# Mutations in an antibody Fv modeled against a Brevundimonas DUF4160 domain-containing protein

Target, the DUF4160 domain-containing protein: MPTILQIGPYRFFFYSHEPNEPPHIHVASGRATAKVWTGTVSLARSKGFPAHELGAIIRLVRSNRELFLEAWHDHFGASPNI

Starting Fv, with heavy (HC) and light (LC) chains each numbered sequentially: VH: DVQLVESGGGLVQPGGSRKLSCSASGFTFSSYDMHWVRQAPEKGLEWVAYIRSGGDVTYYADTVKGRFTISRDDPKNTLFLQMTSLRSEDTAMYYCVRGKDVGEVNVMDFWGQGTTLTVSS VL: DIVMTQATSSVPVTPGESVSISCRSSKSLTLEPEIVALYWFLQRPGQSPQLLIYRASNRFSGVPDRFSGSGSGTAFTLTISRLEAEDVGVYYCMQDLTNRDTFGAGTKLELK

All structures are computed models, and all binding outcomes are predictions from them rather than measurements.

## CDR-L1 and CDR-H2

Step 1 introduced LC E32R. The glutamate had packed against target Y15 and H26 and formed salt bridges with K35 and R45, while lying near E21. The mutation was predicted to be strongly destabilizing for binding, and the starting design remained the reference. The variant could not be placed reliably, probably because arginine brought positive charge beside two basic target residues.

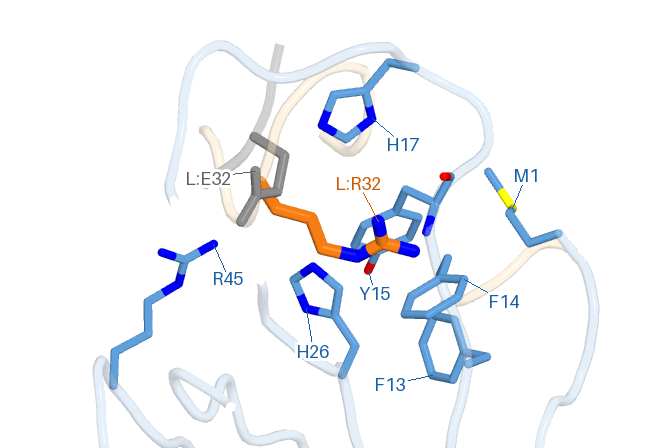
LC E32R, overlaid on the reference pose near target Y15, H26 and R45, with the old side chain gray, the new one orange and target residues blue. In every panel, a dashed line is a polar contact in that particular model; the text counts only contacts that most of the models share.

Step 2, HC Y50V, replaced a tyrosine lying against target R31. Our calculations indicated that it favored complex formation, and the variant became the reference. Valine kept the R31 contact, and HC R52 gained hydrogen bonds to target S29 and the G48 backbone. Removing the ring may have given that arginine room to settle.

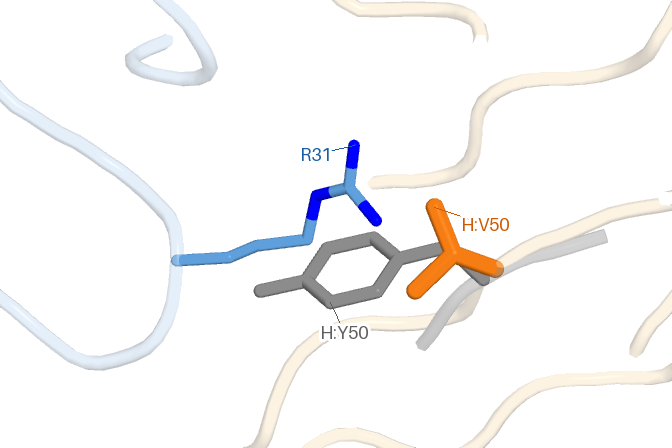
HC Y50V beside target R31.

Step 3 combined HC V57N, D101N and N106Q with LC E32H. HC V57 had contacted target P50, HC D101 had grazed G30, HC N106 had rested on G30 and R31, and LC E32 had paired with K35 and R45. Set against the reference, the variant was predicted to be a much weaker binder. Its pose was uncertain. Losing the LC E32 charge was a plausible cause, but the four effects could not be separated.

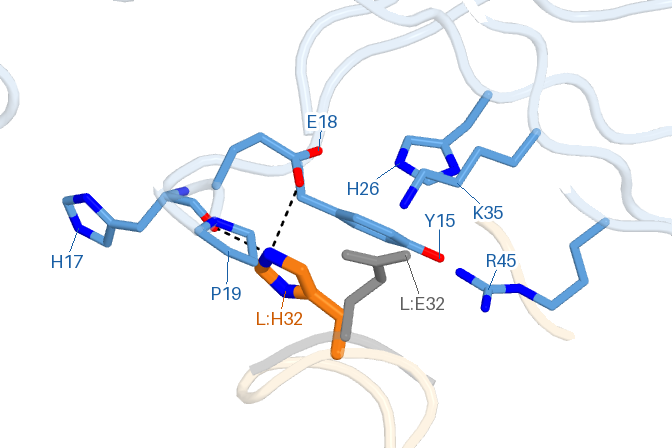
LC E32H among target Y15, H26, K35 and R45.

## Light-chain loops and neighboring heavy-chain sites

Step 4, LC D101E, lengthened a CDR-L3 aspartate that formed a salt bridge with target R31. Bearing this mutation, the binder was expected to bind far less strongly. No dependable pose emerged. Since the charge was preserved, the extra methylene may have pushed the carboxylate out of position.

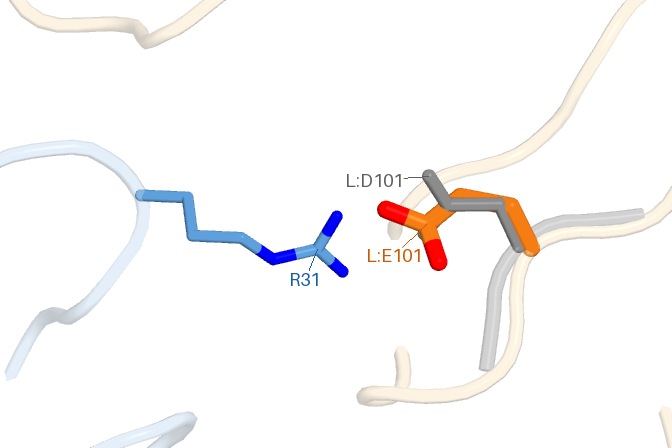
LC D101E, overlaid on the reference pose beside target R31.

Step 5, LC P33T, replaced a proline in marginal contact with target H17. The computed effect on binding was strongly destabilizing, and the binding mode was unresolved. So small a contact did not explain this. Proline restricts the backbone and may have held the neighboring LC glutamates in place.

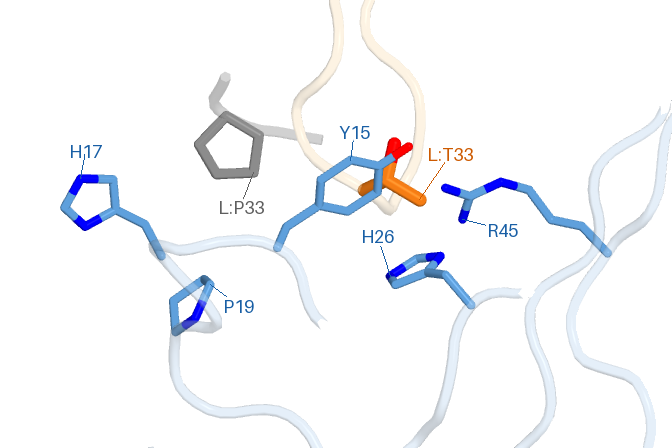
LC P33T, overlaid on the reference pose near target Y15 and H17.

Step 6 made LC R55K in CDR-L2, where the arginine only brushed target M1. Our calculations indicated that it heavily disfavored complex formation. The variant had no reliable placement, and the contacts offered no explanation.

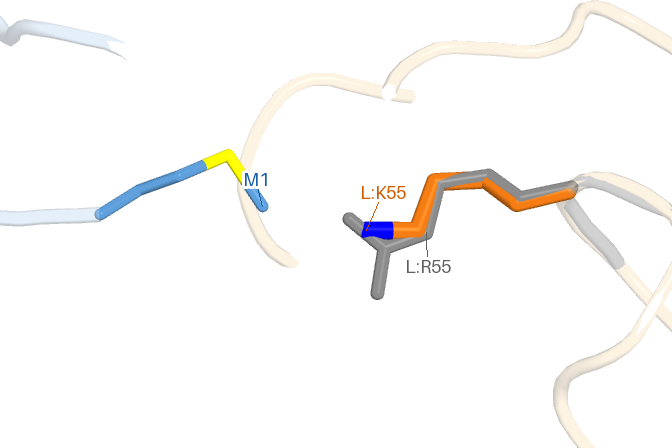
LC R55K, overlaid on the reference pose near target M1.

Step 7 joined HC Y59F and D101Q with LC L31M and R55N. HC Y59 had packed against target G48 and hydrogen-bonded to its backbone, while LC L31 had packed against R45 and bonded to it through its own backbone. HC D101 and LC R55 had lightly touched target G30 and M1, respectively. This variant was modeled as a much weaker binder than the reference, with no trustworthy pose. Phenylalanine lacks the hydroxyl for the G48 bond, but LC R55 had already proved sensitive, so the cause remained open.

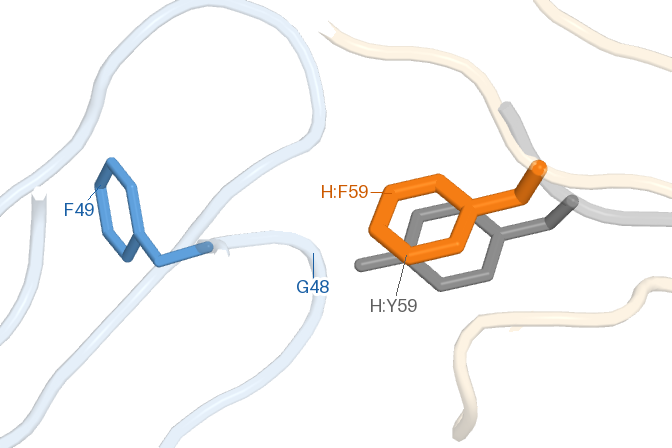
HC Y59F beside target G48 and F49.

Step 8, LC I35A, shortened a side chain resting on target Y15. With alanine there, the binder was predicted to bind more strongly, and it became the reference. The Y15 contact persisted and HC E104 recovered a salt bridge with target R11, although LC L31 lost its backbone hydrogen bond to R45. The smaller residue may have allowed a better fit of the surrounding loops.

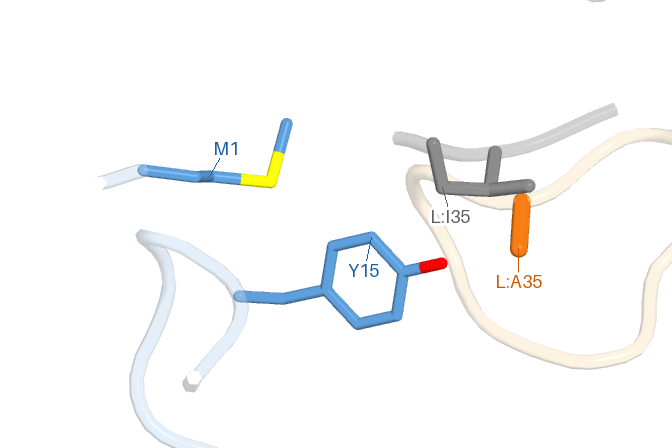
LC I35A near target M1 and Y15.

## Loops around target R31 and G48

Step 9 combined HC D56L, Y59F and N106G with LC L97Q. HC D56 and LC L97 had only skimmed target H52 and K47, respectively, whereas HC Y59 had bonded to G48 and HC N106 had contacted G30 and R31. The set was predicted to be severely destabilizing for binding, and no pose could be assigned with confidence. Loss of the tyrosine hydroxyl or the asparagine side chain could have contributed, but neither was tested alone.

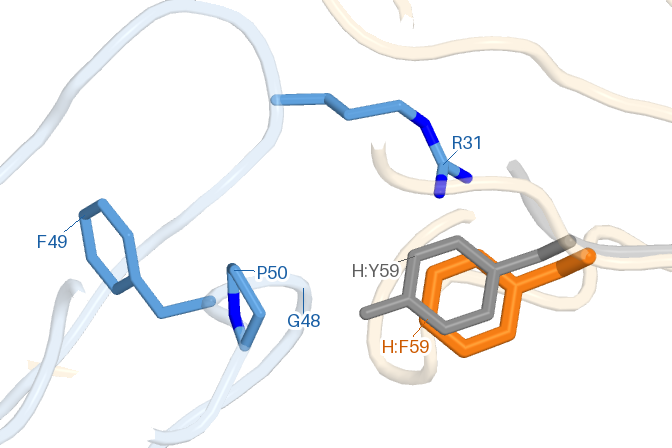
HC Y59F, overlaid on the reference pose near target R31, G48, F49 and P50.

Step 10, HC N106Y, enlarged the CDR-H3 residue lying against target G30 and R31. Our calculations indicated that it strongly disfavored complex formation. Tyrosine kept both contacts, and LC E32 gained packing against target K35. However, HC E104 lost its R11 salt bridge and F13 contact, and HC R52 lost a hydrogen bond to the S29 backbone. In this background, the ring may have displaced nearby loops.

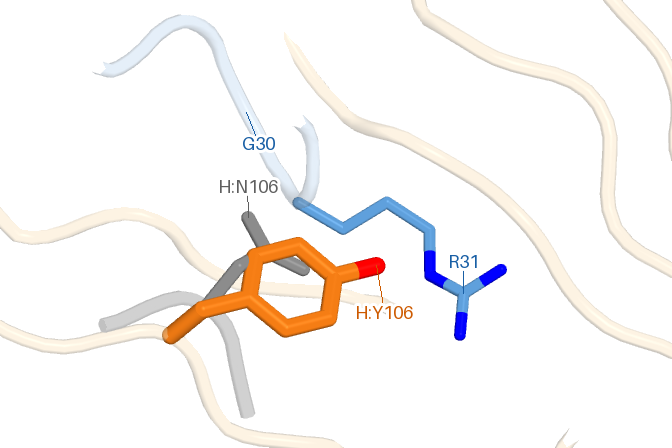
HC N106Y against target G30 and R31.

Step 11, HC D33E, extended a CDR-H1 aspartate that hydrogen-bonded to the backbone of target R31. Relative to the reference, the variant was computed to be a far weaker binder. Its placement was uncertain. A backbone partner has little freedom to move, so glutamate was probably too long.

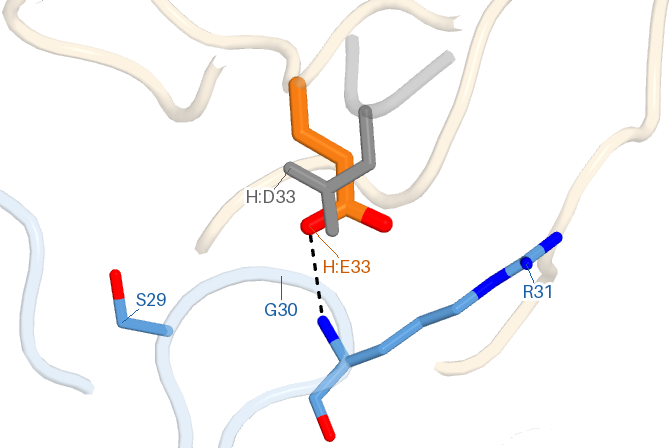
HC D33E near target S29, G30 and R31.

Step 12 brought together HC D101S and N106Y with LC L31E and N99D. HC D101 had grazed target G30, HC N106 had contacted G30 and R31, LC L31 had packed against R45, and LC N99 had bonded to the G48 backbone. Bearing all four mutations, the binder was predicted to bind more strongly, and it became the reference.

LC E31 kept the packing against target R45 and added a salt bridge and a backbone hydrogen bond to it. LC D99 retained the G48 bond and gained a backbone hydrogen bond to target R31. HC S101 and Y106 touched the same residues as their predecessors, while HC H35 lost its R31 contact and HC R52 its bond to the S29 backbone. Added negative charge near target arginines plausibly helped, though no single mutation could be credited. Given step 10, the effect of HC N106Y either depended on its companions or was outweighed by them.

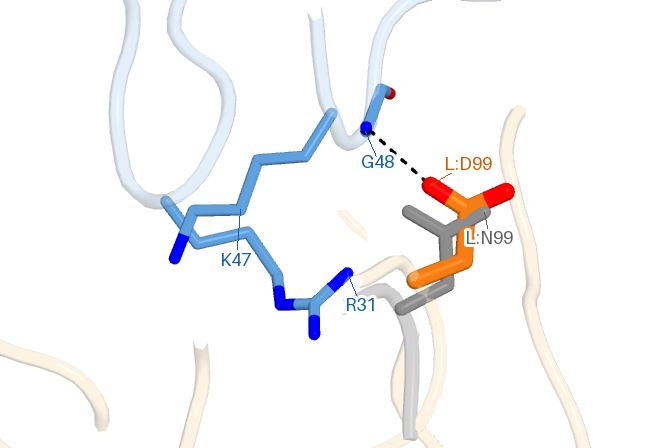
LC N99D near target R31, K47 and G48.

Step 13 made HC R52Y. The arginine had formed a salt bridge with target E53, hydrogen-bonded to S29 and the G48 backbone, and packed against R31 and F49. The predicted effect on binding was strongly destabilizing. Tyrosine lay against target R31, A32 and G48 but made none of the polar bonds. HC H35 and S101 gained packing on target R31 and G30, respectively, while HC V50 lost its R31 contact. Packing apparently could not replace the polar network.

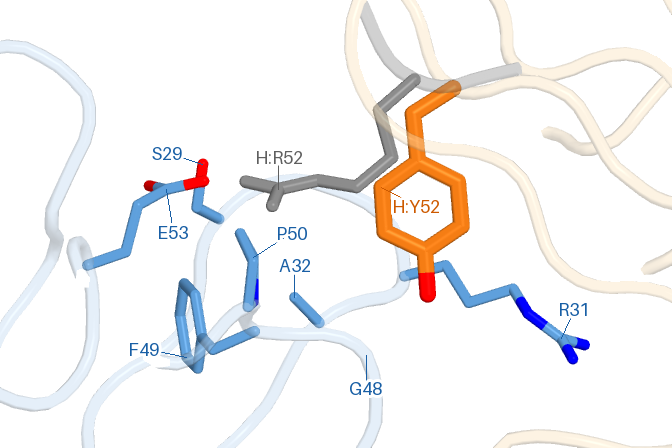
HC R52Y among target S29, R31, A32, G48 and E53.

Step 14, HC R52K, replaced the same arginine, with its bonds to target S29, G48 and E53, while preserving the charge. Our calculations indicated that it greatly disfavored complex formation. Lysine reached only target S29, packing against it and bonding to its backbone. Together with step 13, this suggested that the site needed the long, forked arginine side chain to engage several partners at once.

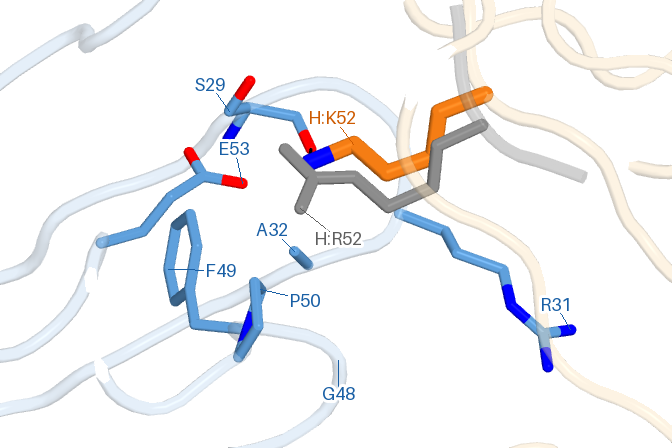
HC R52K among target S29, G48, F49 and E53.

## CDR-L1 at target H17

Step 15, LC E34D, shortened a glutamate that contacted target M1, Y15, S16 and H17 and hydrogen-bonded to the S16 and H17 backbones. The variant was predicted to be a roughly equivalent binder, and the reference was kept. Aspartate gave up S16 but retained the other contacts and added a second hydrogen bond to H17. LC E32 lost its salt bridge with target K35 and its packing on R45. The gains and losses may have offset each other.

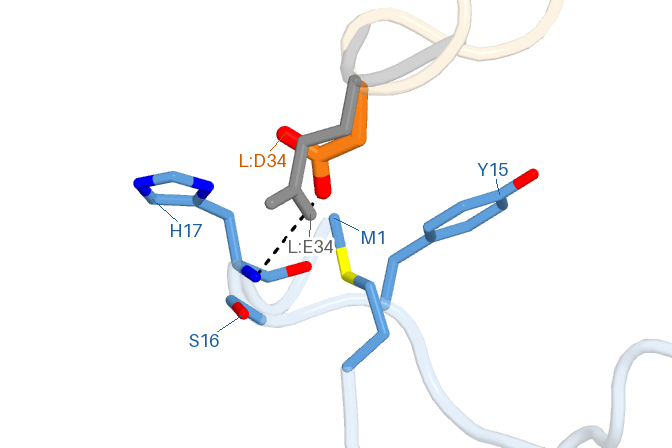
LC E34D beside target M1, Y15, S16 and H17.

## What the predictions favored at this target

The best design, from step 12, carried HC Y50V, D101S and N106Y and LC L31E, I35A and N99D. It had a confidently modeled interface and was predicted to bind far better than the starting Fv.

Final sequence: VH: DVQLVESGGGLVQPGGSRKLSCSASGFTFSSYDMHWVRQAPEKGLEWVAVIRSGGDVTYYADTVKGRFTISRDDPKNTLFLQMTSLRSEDTAMYYCVRGKSVGEVYVMDFWGQGTTLTVSS VL: DIVMTQATSSVPVTPGESVSISCRSSKSLTEEPEAVALYWFLQRPGQSPQLLIYRASNRFSGVPDRFSGSGSGTAFTLTISRLEAEDVGVYYCMQDLTDRDTFGAGTKLELK

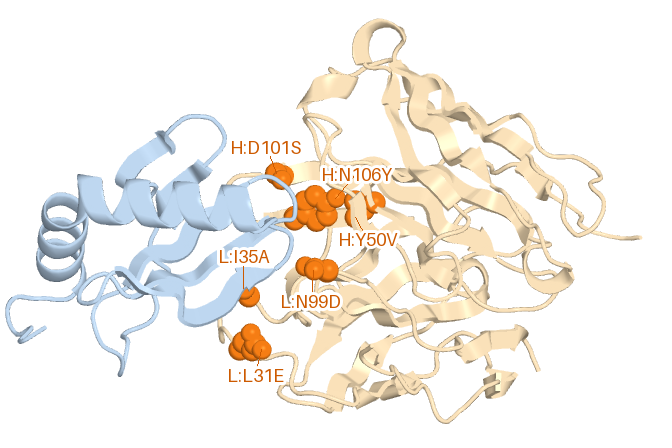
The whole final complex, with the target pale blue, the binder pale orange and side chains that differ from the start as orange spheres.

The predictions favored acidic residues facing the target's basic side chains: LC E31 and E32 at R45, LC E32 also at K35, and LC D101 at R31. LC D96 also paired with target K47, although it was never varied. Length mattered around target R31, where HC D33 and LC D101 both needed aspartate rather than glutamate. Near target H17, LC position 34 accepted either.

The models also favored arginine at HC 52, linking target S29, G48 and E53, and smaller nonpolar residues at HC 50 and LC 35, against target R31 and Y15. HC Y59 and LC D99 bonded to the target G48 backbone, though their individual contributions were not isolated.

The changes to avoid, by these predictions, were positive charge at LC 32, replacement of HC R52, and tyrosine at HC 106 on its own. LC P33 and R55 were also best retained, despite their minimal contact with the target.